Q: The target is a DUF2262 domain-containing protein from Priestia.

Target sequence: MRYYVMEEDEFDSPSSEEMIYVFEHERKNTWGEIRSLEDFTAKCLFIELRNHYMYQKDAVEDMDVFELEGKLREELSLQEVTGDEWLQLKEEFSEQIKPFIFPDNIIRCAYAYEPDWNDRFFVAETEEKYFGLYWCTTA

Starting binder: MELLLELNVGENVIKLFKLKSGDRYILRVKPKKKEPGIRMIEVYEVDSKEEAIEVLKELIIEYA

A model of the two together, with the target as the first chain:
Amino acid sequence: MRYYVMEEDEFDSPSSEEMIYVFEHERKNTWGEIRSLEDFTAKCLFIELRNHYMYQKDAVEDMDVFELEGKLREELSLQEVTGDEWLQLKEEFSEQIKPFIFPDNIIRCAYAYEPDWNDRFFVAETEEKYFGLYWCTTA
Amino acid sequence: MELLLELNVGENVIKLFKLKSGDRYILRVKPKKKEPGIRMIEVYEVDSKEEAIEVLKELIIEYA
């Protein structure tokens, strides 16, 4: 699995209250055991959650990584997104993730969990790849 | 996690890490200098040493 995560830099504007991950996995790629949108989504959720706990240091040392990943996969319930809603998400986030490009020809798209005003995680499947965007803000 | 390798490849630094749990590896690609409009770190996570080597070869070719 490949992903891109925002780097915090003390010389850049500290007013950025957003966190963004862009996740990608080519379906023809033999890396990992990602064979469905659900597998991809569970892996994305795990990566973000693990990275979040790494900033808290204490939680990382006590966590059983394999148990957590398995639990996320078992509890996953994708919330399907319409094509019109996908276009709205694309329009909303395209500028923020440049130079990265939203995939075209979507077979399926969904939220990983119920979206909120400050926290969205949505995923998509094409014939060639899986795509995921995690966005959150504190504002 | 354990740093196994650090390479300078063109304008980038590639680091390879091994995670303590399982047979998992992380490769990170970070520019040596921050460029305008680029705010993201590229990361690869793979589940075998063989996959990590293949990703590393591809990254060296891409960024050399």
């Amino acid at each position: 699995m490949r992903y891109y995560v925002m780097e915090e830099d003390e010389f850049d504007s500290p007013s950025s209250e957003e966190m963004i991950y862009v996740f990608e996995h080519e379906r023809k790629n033999t890396w990992g055991e990602i064979r469905s949108l659900e597998d991809f989504t569970a892996k994305c959720l795990f990566i973000e959650l693990r990275n979040h706990y790494m900033y808290q240091k204490d939680a990382v040392e006590d966590m059983d990584v394999f148990e957590l990943e398995g639990k996320l996969r078992e509890e996953l319930s994708l919330q399907e997104v319409t094509g019109d809603e996908w276009l709205q998400l694309k329009e909303e986030f395209s500028e923020q993730i440049k130079p990265f490009i939203f995939p075209d020809n979507i077979i399926r798209c969904a939220y990983a969990y119920e979206p909120d005003w400050n926290d969205r995680f949505f995923v998509a499947e094409t014939e060639e790849k899986y795509f995921g965007l995690y966005w959150c803000t504190t504002a | 996690m354990e740093l196994l390798l650090e390479l300078n490849v063109g304008e980038n630094v590639i680091k390879l890490f091994k995670l303590k749990s399982g047979d998992r590896y992380i490769l990170r690609v970070k520019p040596k200098k921050k460029e305008p409009g680029i705010r993201m770190i590229e990361v690869y996570e793979v589940d075998s040493k063989e996959e990590a080597i293949e990703v590393l070869k591809e990254l060296i070719i891409e960024y050399a």

A: All structures and outcomes here are computed predictions, and none has been confirmed by experiment.

Q: What does Y44->D do in the binder's fourth strand?

A: It is predicted to be advantageous and becomes the baseline. Tyrosine rests against target R2, and aspartate keeps that contact while adding a salt bridge, so matching the arginine's charge probably helps. Salt bridges also appear from binder E42, R28 and R39 to target R2, E7 and D9, respectively.

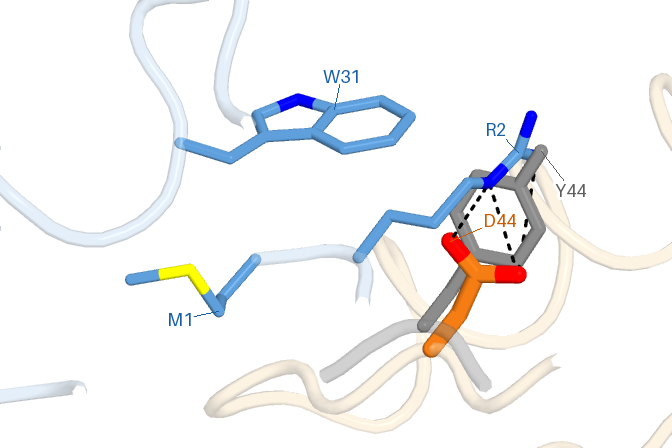
Binder Y44->D beside target M1, R2 and W31, with the old side chain gray, the new one orange and target residues blue. Only one of the repeated predictions is pictured each time, with dashes for its possible hydrogen bonds; some don't hold up in repeat predictions, and the text doesn't count them.

Q: What about M40->I, on the same strand?

A: This substitution is also predicted to be advantageous, and it carries forward. Methionine touches target Y4, V5, M6, I20 and F100, while isoleucine sits against Y4, M6, P99 and F100. A stiffer, branched side chain may fit this hydrophobic patch better, though nearby contacts shift too, including lost salt bridges to target E7.

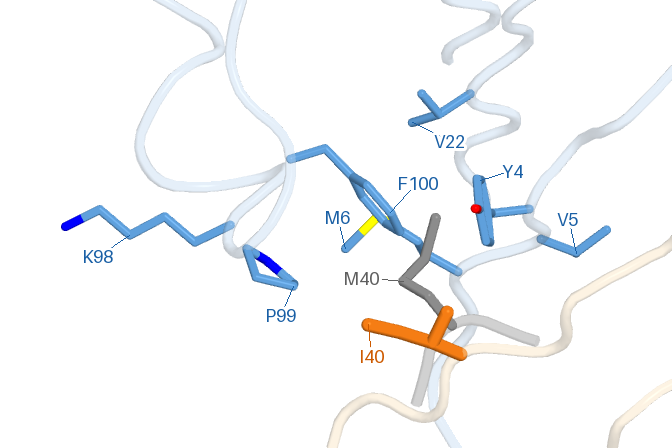
Binder M40->I with target Y4, M6, P99 and F100.

Q: Suppose I40->R, E42->I and V43->T come together?

A: The prediction is severely damaging, so the baseline stands. The variant cannot be placed reliably on the target, leaving its contacts unknown. In the baseline, binder I40 meets the hydrophobic patch, E42 pairs with target R2, and V43 lies against target Y3. Each substitution changes the chemistry of one of these contacts, and any could contribute.

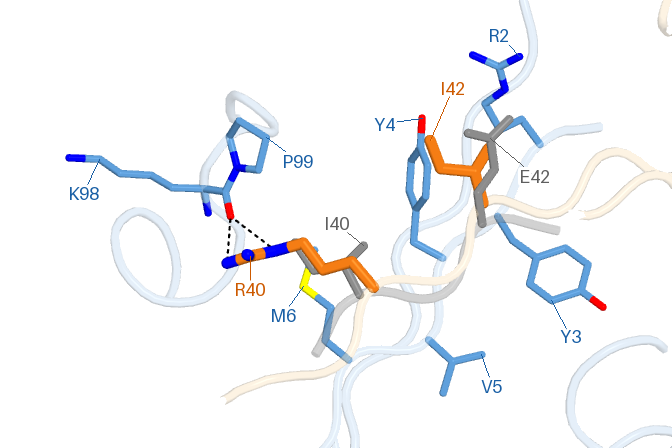
Binder I40->R and E42->I with target R2, Y4 and M6.

Q: How do K30->E, I41->T and V55->T fare?

A: Together they are predicted to be advantageous, giving a new baseline. Binder position 41 keeps its backbone hydrogen bond to target V5, while positions 30, in the third strand, and 55, in the helix, have no lasting target contact before or after. Binder R39 loses its salt bridge to target E7. The contacts do not explain the gain.

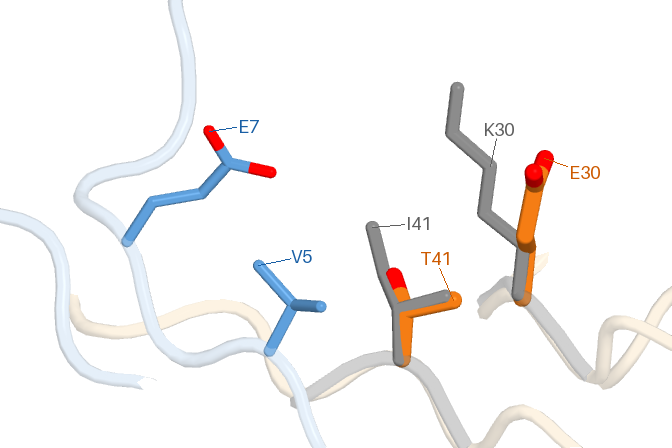
Binder I41->T and K30->E near target V5 and E7.

Q: And M1->V with I26->S and D44->P?

A: That variant is predicted to be highly damaging and is dropped. Binder position 1 still touches target M54, but position 26 loses a faint contact with target R50. Proline gives up the salt bridge to target R2, and neighbouring binder E45 loses its hydrogen bond to target Y3 and its contact with I47. Proline may distort the strand, though its effect is not isolated.

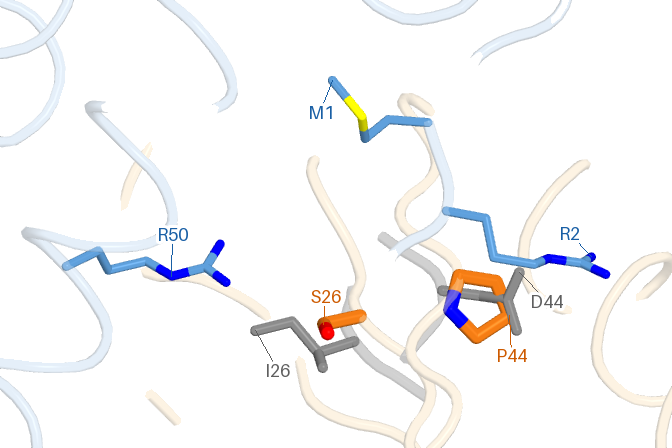
Binder D44->P and I26->S with target M1, R2 and R50.

Q: What happens with L19->F, in a binder loop?

A: It is predicted to be tolerated, with no clear change, and is not adopted. Leucine only grazes target R50, whereas the larger ring rests against it, and binder P36 gains contact with target F11. The extra contact brings no evident benefit.

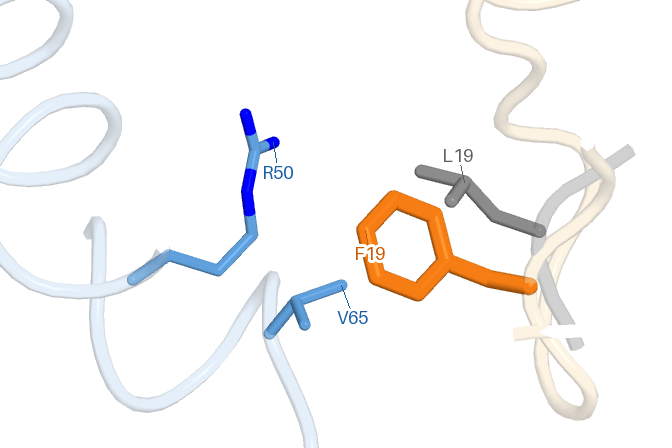
Binder L19->F near target R50 and V65.

Q: What of L16->V, in the second strand?

A: The predicted effect is neutral, so the baseline keeps leucine. Neither side chain consistently reaches the target, which may be why a smaller hydrophobic residue is tolerated.

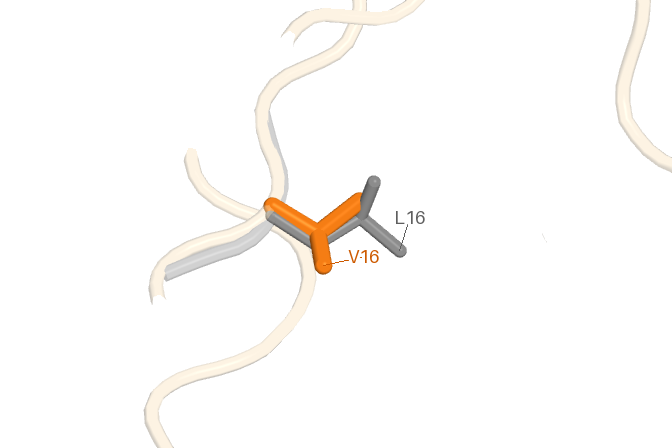
Binder L16->V, with no target residue close enough to draw.

Q: Back on the fourth strand, what does T41->R do?

A: It is predicted to be damaging, and threonine stays. Arginine preserves the backbone hydrogen bond to target V5, leans on that residue, and adds a salt bridge to target E7 and a hydrogen bond to target Y55. These contacts look favorable and do not explain the loss. Confining a long, flexible side chain might cost more than they return.

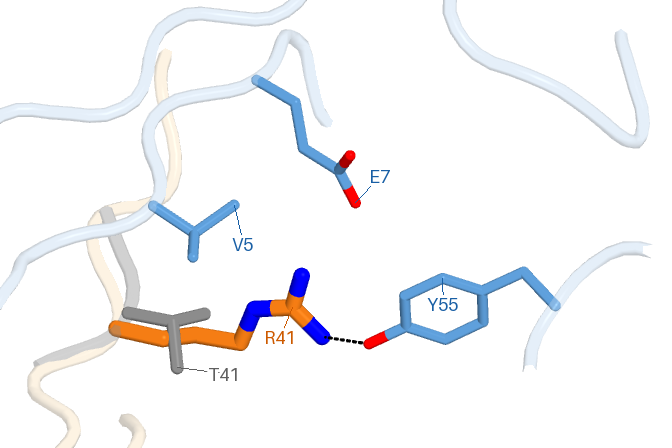
Binder T41->R with target V5, E7 and Y55.

Q: How about the loop substitution K32->A?

A: Alanine is predicted to be tolerated without improving on the baseline, which is unchanged. Neither residue holds a contact with the target. Elsewhere, the backbone of binder M1 hydrogen-bonds to target E61 and binder K20 pairs with target D62, to little apparent effect.

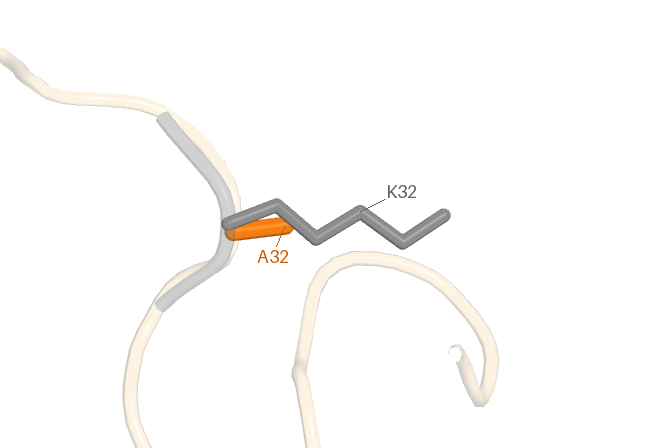
Binder K32->A, with no target residue within drawing range.

Q: What if L19->F is combined with R28->K and D47->N?

A: The combination is predicted to be advantageous, and all three enter the baseline. Binder F19 again settles against target R50, and binder P36 against target F11. Position 28 of the binder has no stable target contact either way, while its loop position 47 loses a hydrogen bond and packing with target W31. Since L19->F alone is neutral, the other substitutions or their combination probably matter, but the contacts do not show how.

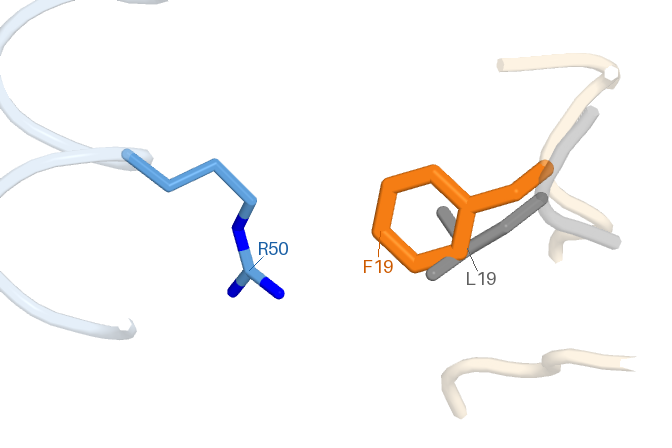
Binder L19->F beside target R50.

Q: What comes of I40->R, E42->R and D44->Y?

A: They are predicted to be severely damaging and are discarded. No dependable arrangement of the complex emerges. The substitutions remove a hydrophobic side chain from target Y4, M6 and F100 and take away both acidic partners of target R2, which an arginine at binder position 42 could also repel.

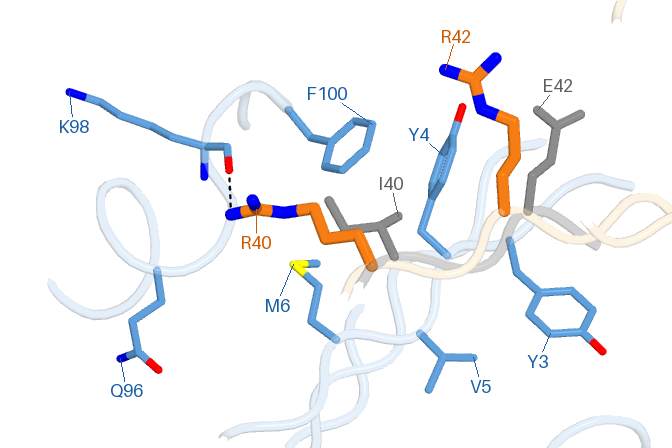
Binder I40->R and E42->R with target Y4, M6, K98 and F100.

Q: And I40->R by itself?

A: Even alone it is predicted to be highly damaging, so isoleucine remains. Arginine retains contact with target M6 but loses Y4 and F100, and the binder's loop residues K34 and E35 lose their bonds to target E10 and D9. A charge appears poorly suited to this hydrophobic patch. This substitution could account for both earlier losses that include it, though that does not clear its companions.

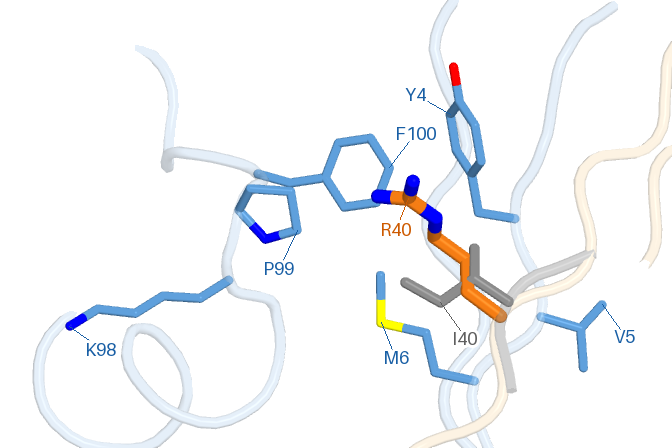
Binder I40->R among target Y4, M6, P99 and F100.

Q: What does K15->R do in the second strand?

A: It is predicted to be tolerated, leaving the baseline as it is. The positive charge is conserved, and neither residue engages the target steadily.

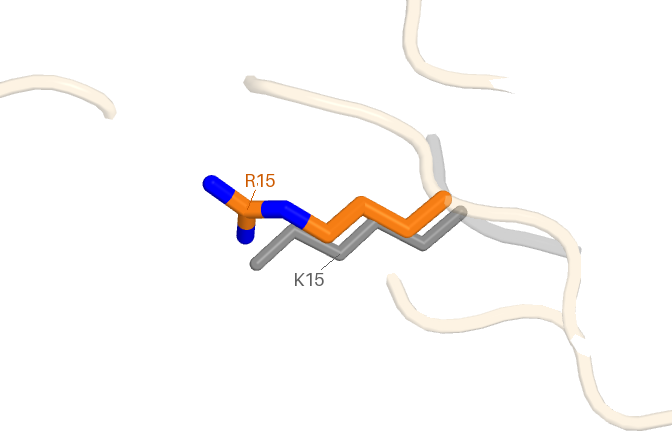
Binder K15->R, with no target residue near enough to show.

Q: How does a variant with K34->T, E42->A and E54->R compare?

A: It is predicted to be damaging and is not kept. Binder K34 touches target F11 and forms a salt bridge with E10, whereas threonine touches D9 instead. Alanine at binder position 42 still meets target Y4 but loses R2, and helix position 54 stays out of contact. The lost charge pairs are a plausible cause, though their shares cannot be separated.

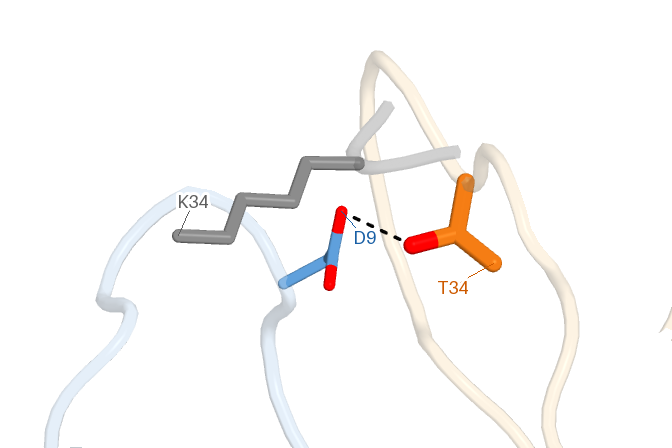
Binder K34->T near target D9, with the old binder laid onto the new pose.

Q: What about F19->N, K33->L and E51->Y?

A: The prediction is damaging here too, and the baseline holds. Asparagine loses the ring's contact with target R50, and leucine loses a glancing one with target D9. Tyrosine, on the binder's helix, gains a hydrogen bond to target N29 and lies against W31. That may not offset the losses, which include the salt bridge from binder K34 to target E10.

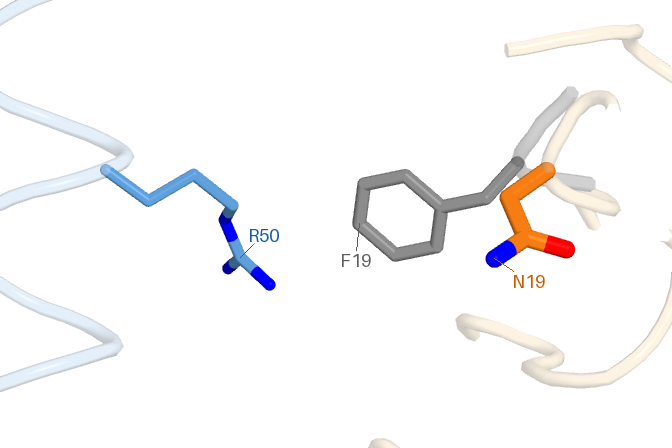
Binder F19->N beside target R50.

Q: And E35->I, G37->K and E51->D?

A: This set is predicted to be strongly damaging and is set aside. Binder position 35 loses its backbone hydrogen bond to target D9, although position 37 keeps its own, and position 51 no longer brushes target W31. Binder K34 also loses its salt bridge to target E10, and binder I38 parts from target M6 and E7. Replacing glycine may reshape the loop leading into the fourth strand, but no variant tests that alone.

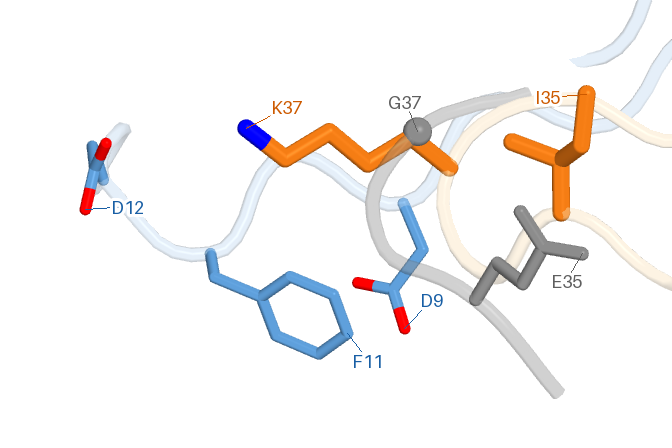
Binder G37->K and E35->I with target D9, F11 and D12.

Q: Which design is best overall?

A: It is the baseline carrying L19->F, R28->K, K30->E, M40->I, I41->T, Y44->D, D47->N and V55->T. It is predicted to be far better than the start, with a confidently modelled interface.

Final binder: MELLLELNVGENVIKLFKFKSGDRYILKVEPKKKEPGIRITEVDEVNSKEEAIETLKELIIEYA

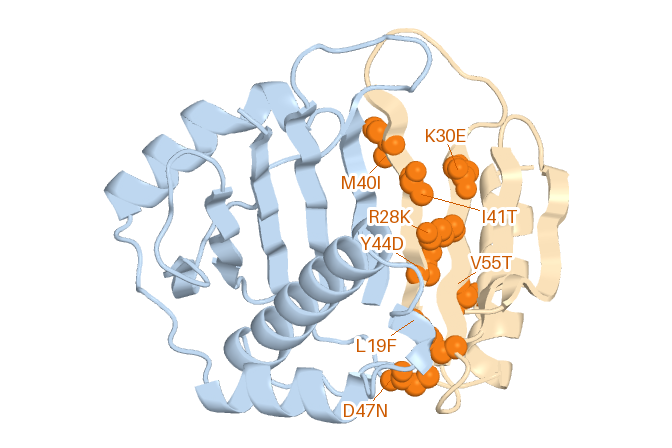
The whole final complex, with the target pale blue, the binder pale orange and side chains that differ from the start as orange spheres.

Q: What does this target want from a binder?

A: The predictions favor a strand that pairs with the target's N-terminal strand. Binder G37, R39, T41, V43 and E45 make backbone hydrogen bonds to target D9, E7, V5, Y3 and M1, respectively. Along this stretch, binder position 40 favors a hydrophobic side chain against target Y4, M6 and F100, with isoleucine ahead of methionine. Acidic residues at binder positions 42 and 44 complement target R2, with the more direct evidence for D44.

Around that core, the best design pairs binder E45 with target R50, binder R39 with target D9, and binder K34 with target E10. Binder F19 also rests on target R50, though it brings no clear gain alone.

The predictions argue against arginine at binder position 40, and at 41 despite its added contacts. Less certainly, because the substitutions come in groups, they disfavor putting proline in the pairing strand, removing the charged partners of target R2 and E10, and disturbing the binder loop around G37.